# An Antibody Fv Against the Histidine Utilization Repressor

The target is the histidine utilization repressor, a bacterial protein.

Target sequence: MLPSRSAPVPFYEKVKQTISDNIASGVWRPHDRIPSEAELVAQFGFSRMTINRALRELTDEGLLVRLQGVGTFGGGTERAVRTV

Starting antibody, heavy chain then light chain: VH: QVQLPESGPRLVKPSETLSLTCSVSGESISSEDYSWTWIRQHPGKGLEWIGNIDDRGNAFYSPSLKTRLTISIDTSKNQFYLRLNSATAADTAVYYCARNVLDQDEPGGRFRGFDVWGQGTTVTVSS VL: DIVMTQSPLSLPVTPGEPASISCRSSQSSPIYEDFNNLDWYLQKPGQSPQLLIYLVSNRFSGVPDRFSGSGSGTYFTLKISRVEAEDVGVYYCMQLFDGLYTFGQGTKVEIK

Structure prediction before any mutation:
Amino acid sequence: MLPSRSAPVPFYEKVKQTISDNIASGVWRPHDRIPSEAELVAQFGFSRMTINRALRELTDEGLLVRLQGVGTFGGGTERAVRTV
Amino acid sequence: QVQLPESGPRLVKPSETLSLTCSVSGESISSEDYSWTWIRQHPGKGLEWIGNIDDRGNAFYSPSLKTRLTISIDTSKNQFYLRLNSATAADTAVYYCARNVLDQDEPGGRFRGFDVWGQGTTVTVSS
Amino acid sequence: DIVMTQSPLSLPVTPGEPASISCRSSQSSPIYEDFNNLDWYLQKPGQSPQLLIYLVSNRFSGVPDRFSGSGSGTYFTLKISRVEAEDVGVYYCMQLFDGLYTFGQGTKVEIK
Repeated sequence: MLPSRSAPVPFYEKVKQTISDNIASGVWRPHDRIPSEAELVAQFGFSRMTINRALRELTDEGLLVRLQGVGTFGGGTERAVRTV
Repeated sequence: QVQLPESGPRLVKPSETLSLTCSVSGESISSEDYSWTWIRQHPGKGLEWIGNIDDRGNAFYSPSLKTRLTISIDTSKNQFYLRLNSATAADTAVYYCARNVLDQDEPGGRFRGFDVWGQGTTVTVSS
Repeated sequence: DIVMTQSPLSLPVTPGEPASISCRSSQSSPIYEDFNNLDWYLQKPGQSPQLLIYLVSNRFSGVPDRFSGSGSGTYFTLKISRVEAEDVGVYYCMQLFDGLYTFGQGTKVEIK
């Protein structure tokens, strides 16, 4: 019998990973405006609390920059573009 | 326990505005865990999403209806509304309101979808 | 822009037999596919629709375990292991993609 110990990945972690991947793949470039909190809620179907936590953690990690009254932007990390 | 009755005129003349109200009872409409939704069903046809609105008034619309459509919310009345301008016979349908549960990380809150629906109200657009 | 195509559109069944309904999305994107935002609804005769399955495979509260969902990407399946008389109605898949909710055309399940 194989043990079943996987817990679901928290939704805020899935949102964080998706935003990180979009920056790494070049969908969002450094300093691009990403969708607003309300737009992310609508686009992904997660609660506002879940989206807010994901954005806050990415901002704390330096991947995003929040500019009060302007929006949330990619932080200019080097991971936004990758070449082989 | 939660109920979402739809109300409004059953007959609308062509070119006039189709206006409906959804009255939410059994809970507060003000929650960051939900969006409030209009869906319609044409006679003998399937379901069509119209649009939704959150408790802060951010509305999102089906592209096919967007130019004629306004969805609004009044949290003090615990109601949300549908306005569809320039009605035509193609707008004849049963109109439903529904609660859309958004995905959340809280214990016991890991479901999503349109979990509560109104009974539906038939609107006919005819001369 | 998104079309959800269900098959079959009409499904007569004998009680006790299995039933299977497929749903295919015309759109895929790496941004949204990881979330698998595909749900299933049932509209019984004369009733409002009701949620059956959310996020591909999760049964909503009170839904019998004879209902199961599976799939990923652009192709999804709802199965009823043993159809009962109360299972008749129209089944809809629905995908949330890029803020848009799109229903399939519906599959009418009826007892033959």

Nobody has made or tested any of these antibodies; every structure, contact and binding effect described here is a computer prediction. Residues are numbered sequentially along each chain.

## 1. Heavy Arg56Glu + light Gly99Ala

Heavy Arg56, in CDR-H2, formed a salt bridge with target Glu37 but also lay close to target Arg48, a like charge. Light Gly99, in CDR-L3, only just reached target Ala42 and Gln43. The first mutation reversed a charge; the second added a methyl group.

The double mutant is expected to be a stronger binder than the starting design, and it became the best design so far. Glu56 gave up Glu37 and formed a salt bridge with Arg48, while Ala99 packed against Ala42 and Gln43. Replacing repulsion with attraction at Arg48 is a likely reason, though the two mutations were not separated.

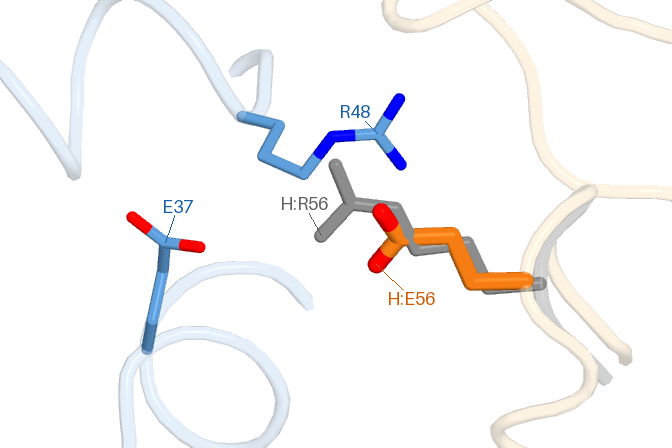
Heavy Arg56Glu, with the old side chain in gray, the new one in orange, and target Glu37 and Arg48 in blue. In every panel, a dashed line is a polar contact in that particular model; the description keeps to bonds found in a majority of the models.

## 2. Heavy Asp103Gly + light Tyr32Trp

Heavy Asp103, in CDR-H3, lay against target Phe11 and Phe46, and its backbone hydrogen-bonded with the backbones of Gly45 and Ser47. Light Tyr32, in CDR-L1, packed on target Thr18 and Phe44. One mutation removed a charged side chain; the other enlarged an aromatic one.

By the model, this pair is more likely to bind than the best design so far, and it was carried forward. Gly103 kept both backbone bonds and its backbone gained another, to Thr50. Trp32 held the same two neighbors as Tyr32. Removing a charge from beside two phenylalanines may have helped, but the larger aromatic ring could equally deserve the credit.

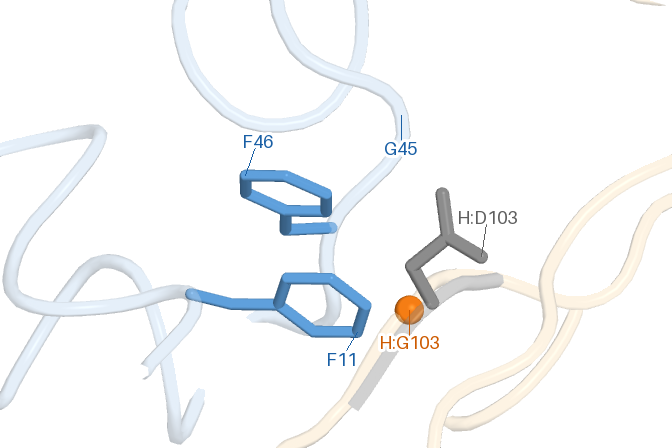
Heavy Asp103Gly beside target Phe11, Gly45 and Phe46.

## 3. Light Phe35Trp

Light Phe35, in CDR-L1, packed on target Lys14 and Phe46. Tryptophan kept the position aromatic but made it bulkier.

The predicted binding was about the same, so the best design so far stayed in place. Trp35 retained both contacts and added Phe11. The original phenylalanine probably already met most of the need for an aromatic group here.

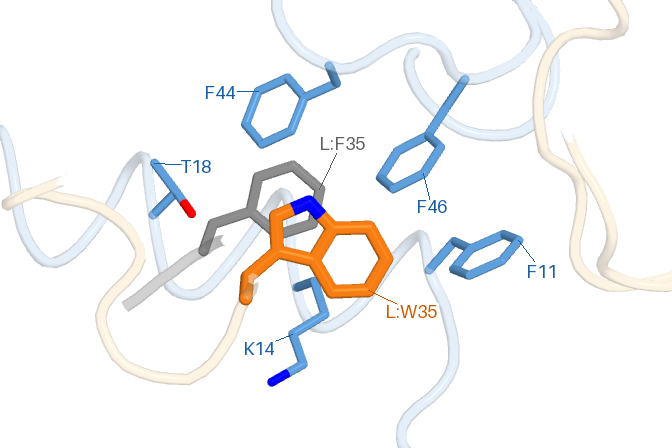
Light Phe35Trp among target Phe11, Lys14, Thr18, Phe44 and Phe46.

## 4. Heavy Glu32Ala

Heavy Glu32, in CDR-H1, packed on target Arg48 and formed a salt bridge with it. Alanine removed the charge and most of the side chain.

The model saw no real change in binding, and the mutation was not kept. Ala32 still touched Arg48, without the salt bridge. Heavy Asp55 and Glu56 also carry negative charge at Arg48, which may be why losing one acid cost so little.

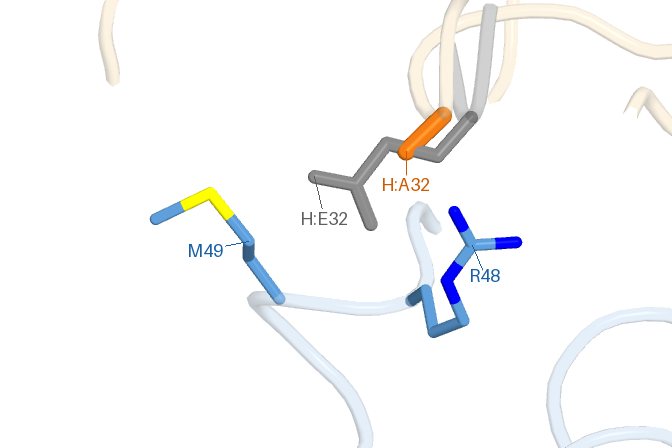
Heavy Glu32Ala near target Arg48 and Met49.

## 5. Heavy Gln104Met

Heavy Gln104, in CDR-H3, made only marginal contact with target Phe11, Ser47 and Thr50. Methionine exchanged a polar side chain for a greasy one of similar length.

Predicted binding was again level with the best design so far, which was retained. Met104 remained just as marginal. A side chain with so little contact probably has little influence, whatever its polarity.

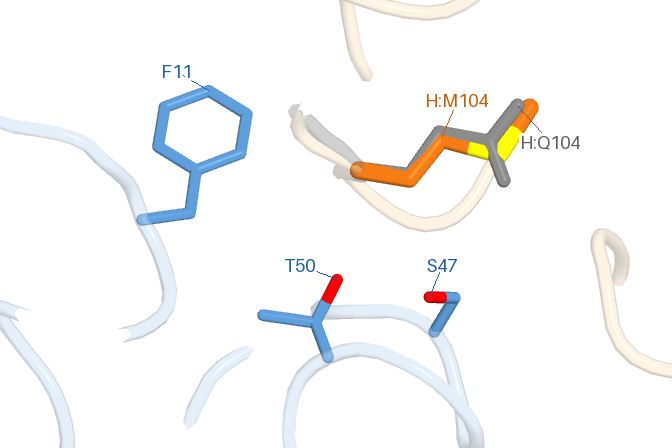
Heavy Gln104Met near target Phe11, Ser47 and Thr50.

## 6. Heavy Leu102Tyr + heavy Asp105Asn

Both residues are in CDR-H3. Leu102 packed on target Val41, Gly45, Phe46 and Ser47. Asp105 packed on Pro10 and Phe11, and its side chain hydrogen-bonded to the backbones of Phe11 and Tyr12. The mutations brought in a larger aromatic ring and a neutral relative of aspartate.

This version is expected to be a weaker binder, so it was set aside. Tyr102 kept all of leucine's neighbors. Asn105 kept the bond to Phe11's backbone but lost the one to Tyr12's, along with the packing on Pro10. The lost negative charge at 105 is a plausible cause, though the tyrosine cannot be cleared.

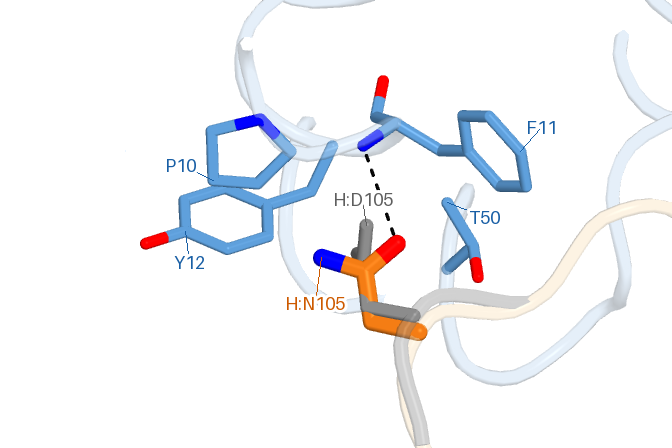
Heavy Asp105Asn beside target Pro10, Phe11, Tyr12 and Thr50.

## 7. Heavy Asp55Gln + light Leu55Ile

These residues share a number but not a chain. Heavy Asp55, in CDR-H2, formed a salt bridge with target Arg48; light Leu55, in CDR-L2, packed on target Phe11. Glutamine removed a charge, while isoleucine only changed the shape of a greasy side chain.

The model rated the pair about equal to the best design so far, which did not change. Gln55 had no lasting contact, and heavy Glu32 and Glu56 also let go of Arg48. In partial exchange, light Ile55 reached Phe46, and heavy Arg112 packed on Gly45 and hydrogen-bonded to Phe44's backbone. These gains may have offset the losses, but the contacts do not settle it.

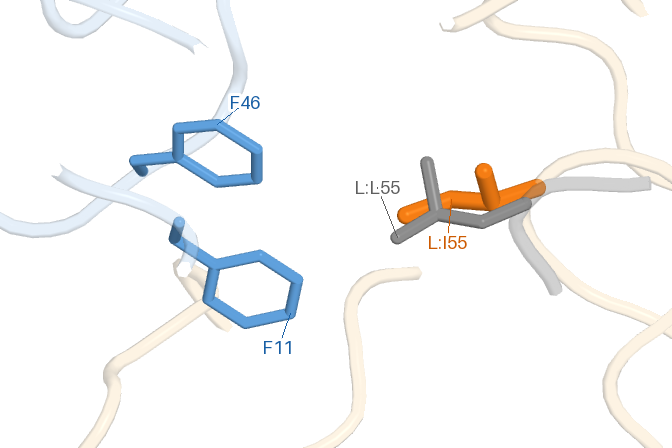
Light Leu55Ile beside target Phe11 and Phe46.

## 8. Heavy Phe60Tyr + heavy Gly103Asp

Heavy Phe60, in CDR-H2, packed on target Ala42. Gly103 touched the target through its backbone, bonding to Gly45, Ser47 and Thr50. Tyrosine added a hydroxyl group at 60, and aspartate restored the starting residue at 103.

The double mutant is less likely to bind, by the model, and was dropped. Tyr60 still packed on Ala42. Asp103 regained Phe11 but kept only the backbone bonding with Ser47, and heavy Leu102 lost Val41. A charged side chain beside Phe11 may suit this spot poorly, although Tyr60 could share the blame.

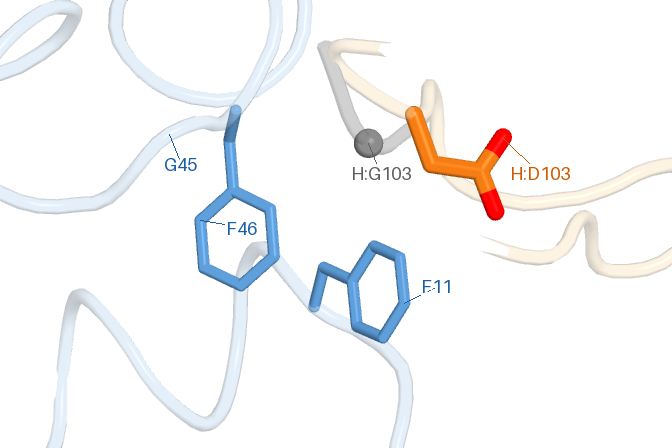
Heavy Gly103Asp beside target Phe11, Gly45 and Phe46.

## 9. Heavy Phe60Ile + heavy Asp105Val

Phe60 again supplied packing on target Ala42, and Asp105 its contacts with Pro10, Phe11 and Tyr12. Isoleucine replaced an aromatic ring with a smaller greasy group; valine removed both charge and hydrogen-bonding ability.

The model expects a far weaker binder, and the best design so far stood. Ile60 scarcely met Ala42. Val105 left its former neighbors for Met49 and Thr50, and heavy Glu56 no longer packed on Arg48. Valine's side chain cannot make aspartate's hydrogen bonds, a likely part of the loss, but the shares of the two mutations are unknown.

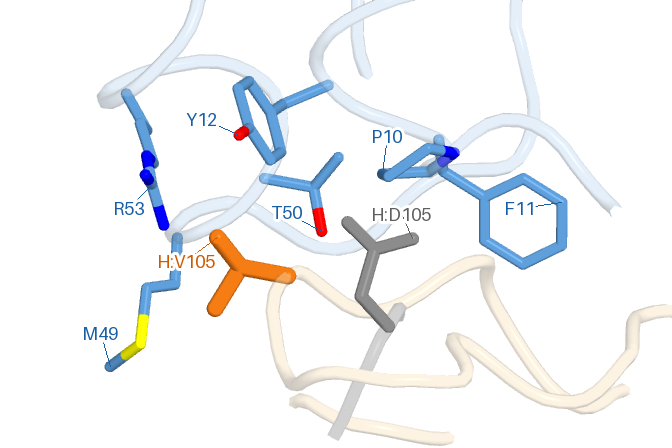
Heavy Asp105Val near target Pro10, Phe11, Tyr12, Met49, Thr50 and Arg53.

## 10. Heavy Glu32Trp + light Asn37Met

Heavy Glu32 offered its salt bridge to target Arg48, while the side chain of light Asn37, in CDR-L1, hydrogen-bonded to Phe44's backbone. Both mutations replaced polar groups with large, mostly greasy ones.

Predicted binding hardly moved, and neither mutation was kept. Trp32 packed on Arg48 and Met49 and formed a backbone hydrogen bond with Arg48; Met37 packed on Phe46. New packing may have paid for the lost polar contacts.

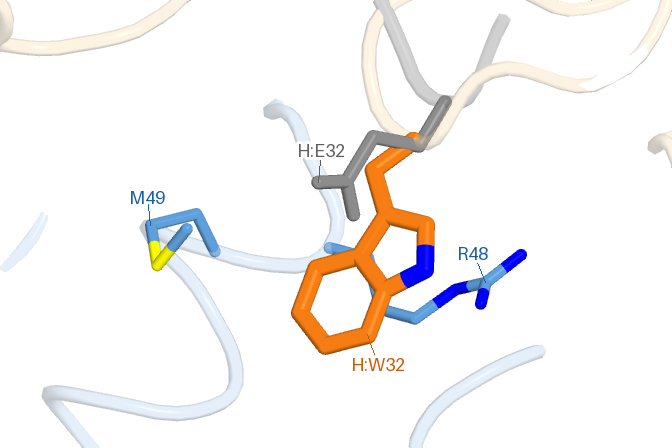
Heavy Glu32Trp beside target Arg48 and Met49.

## 11. Heavy Gly103Leu + light Asp98Leu

Gly103 still had its three backbone partners, target Gly45, Ser47 and Thr50. Light Asp98, in CDR-L3, barely met target Gln43. Leucine put a greasy side chain at both positions.

The model placed this pair level with the best design so far, which remained. Leu103 packed on Phe11 and Phe46 and kept the bonds with Gly45 and Ser47, but not the one to Thr50. Leu98 stayed marginal. Heavy Glu32 lost its salt bridge with Arg48, so gains and losses may have cancelled.

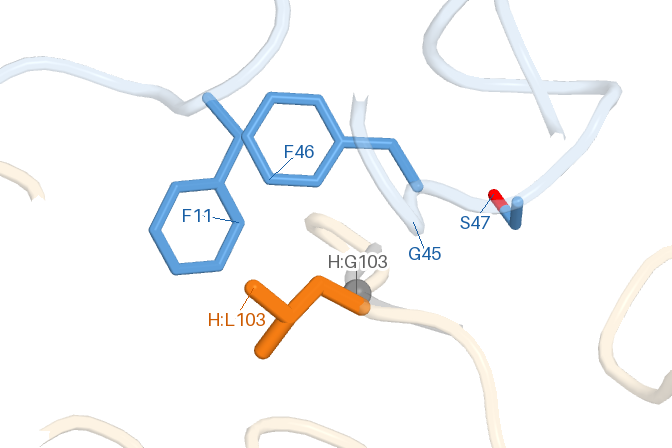
Heavy Gly103Leu beside target Phe11, Gly45, Phe46 and Ser47.

## 12. Light Leu55Tyr

Light Leu55 packed on target Phe11. Tyrosine offered an aromatic ring in its place.

This single mutation is expected to give a stronger binder, and it became the best design so far. Tyr55 kept the contact with Phe11, and heavy Glu32 gained a backbone hydrogen bond with Arg48. Heavy Leu102 lost Val41, and light Asn37 lost its bond to Phe44. An aromatic ring facing Phe11 is a reasonable explanation for the gain.

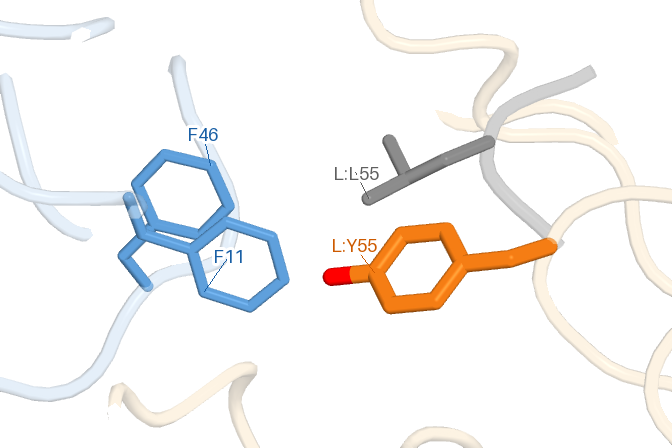
Light Leu55Tyr beside target Phe11 and Phe46.

## 13. Heavy Gly103Leu

Here the leucine at heavy 103 came alone, in the design that now carried light Tyr55. Gly103 had backbone bonds with target Gly45 and Ser47.

The mutant is less likely to bind, by the model, and was rejected. Leu103 kept those bonds and packed on Phe11 and Phe46, but light Tyr55 lost its packing on Phe11. The added bulk may have competed with the tyrosine for that phenylalanine.

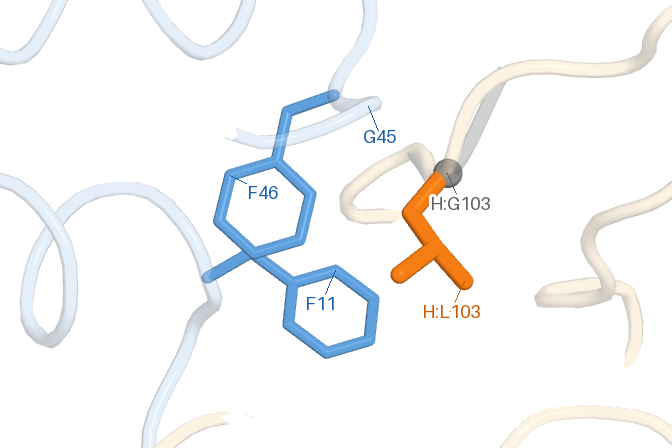
Heavy Gly103Leu beside target Phe11, Gly45 and Phe46.

## 14. Light Asp98His

Light Asp98 was still a marginal neighbor of target Gln43. Histidine replaced its acid with an aromatic, weakly basic ring.

The model found the two designs practically equal, and aspartate stayed. His98 made no lasting contact with the target, which fits a position of little influence.

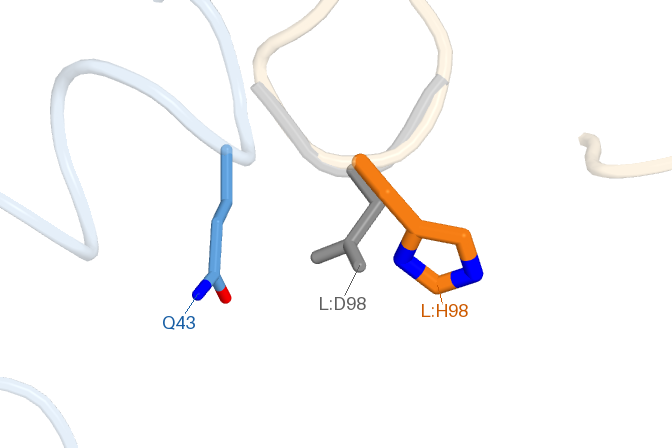
Light Asp98His near target Gln43.

## 15. Heavy Phe60Trp

Heavy Phe60 now packed on target Glu39 and Ala42. Tryptophan tested a larger aromatic group, with no second mutation.

Predicted binding was unchanged in any meaningful way, so phenylalanine remained. Trp60 held Ala42 and exchanged Glu39 for Ala38. Either aromatic ring seems able to cover this small-residue surface.

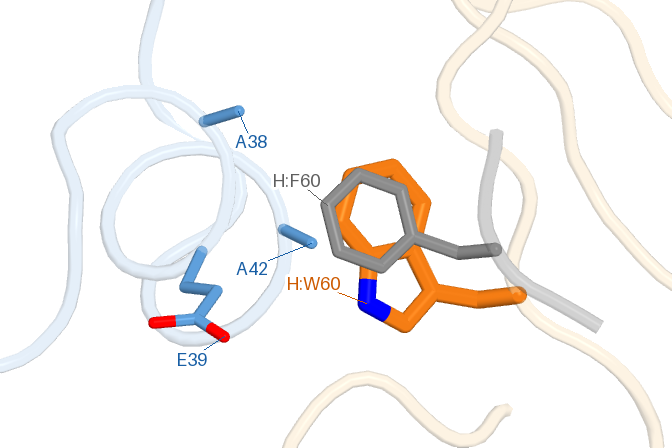
Heavy Phe60Trp beside target Ala38, Glu39 and Ala42.

## 16. Heavy Gly103Asn

Gly103 again met target Gly45 and Ser47 through its backbone. Asparagine introduced a polar, uncharged side chain.

This is expected to be a far weaker binder, and the best design so far was kept. Asn103 preserved the backbone bonds and touched Phe11 and Phe46, but light Tyr55 lost Phe11. A polar group set against two phenylalanines is a likely poor match.

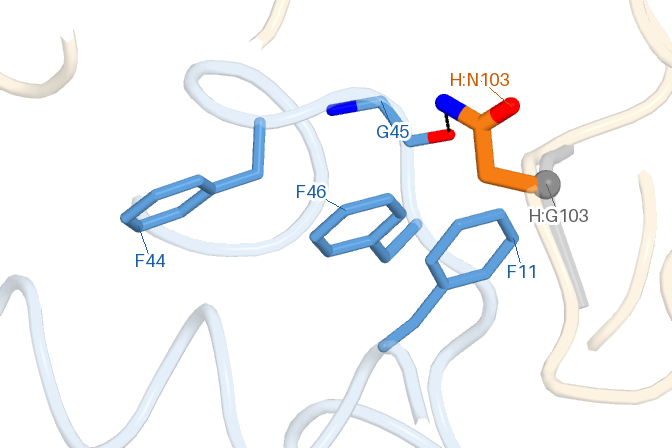
Heavy Gly103Asn beside target Phe11, Phe44, Gly45 and Phe46.

The overall best is therefore the design from step 12, carrying heavy Arg56Glu and Asp103Gly with light Tyr32Trp, Leu55Tyr and Gly99Ala. It is predicted to bind far better than the starting antibody, with moderate confidence in its modelled interface.

Final antibody, heavy chain then light chain: VH: QVQLPESGPRLVKPSETLSLTCSVSGESISSEDYSWTWIRQHPGKGLEWIGNIDDEGNAFYSPSLKTRLTISIDTSKNQFYLRLNSATAADTAVYYCARNVLGQDEPGGRFRGFDVWGQGTTVTVSS VL: DIVMTQSPLSLPVTPGEPASISCRSSQSSPIWEDFNNLDWYLQKPGQSPQLLIYYVSNRFSGVPDRFSGSGSGTYFTLKISRVEAEDVGVYYCMQLFDALYTFGQGTKVEIK

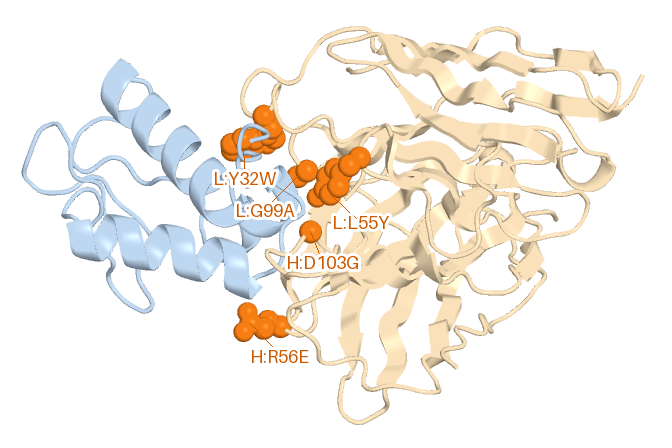
The whole final complex, with the target in pale blue, the antibody in pale orange and the side chains that differ from the start as orange spheres.

## What this target wants from a binder

The predictions favor an aromatic residue at light 55, facing target Phe11: tyrosine helped there on its own. They favor glycine at heavy 103, where backbone bonding to Gly45 and Ser47 matters more than a side chain. With Tyr55 present, leucine there was unfavorable and asparagine much more so; aspartate also fell short, though only in a pair.

Heavy 105 is best left as aspartate, since both replacements appeared in weaker predicted binders, each alongside another mutation. Heavy 60 suits phenylalanine or tryptophan; tyrosine and isoleucine remain doubtful because they too were tested in pairs. Light 35 accepts either phenylalanine or tryptophan.

Around target Arg48, negative charge looks preferable to positive, as glutamate at heavy 56 suggests, but no single acid appears essential: heavy 32 tolerated alanine, and changes at heavy 55 and 32 within pairs were neutral. Tryptophan at light 32 and alanine at light 99 belong to favorable pairs, so their own worth is unproven. Heavy 104 and light 98 offer little to gain. Above all, the predictions advise against crowding Phe11 and Phe46 from heavy 103, or giving up the acid at heavy 105.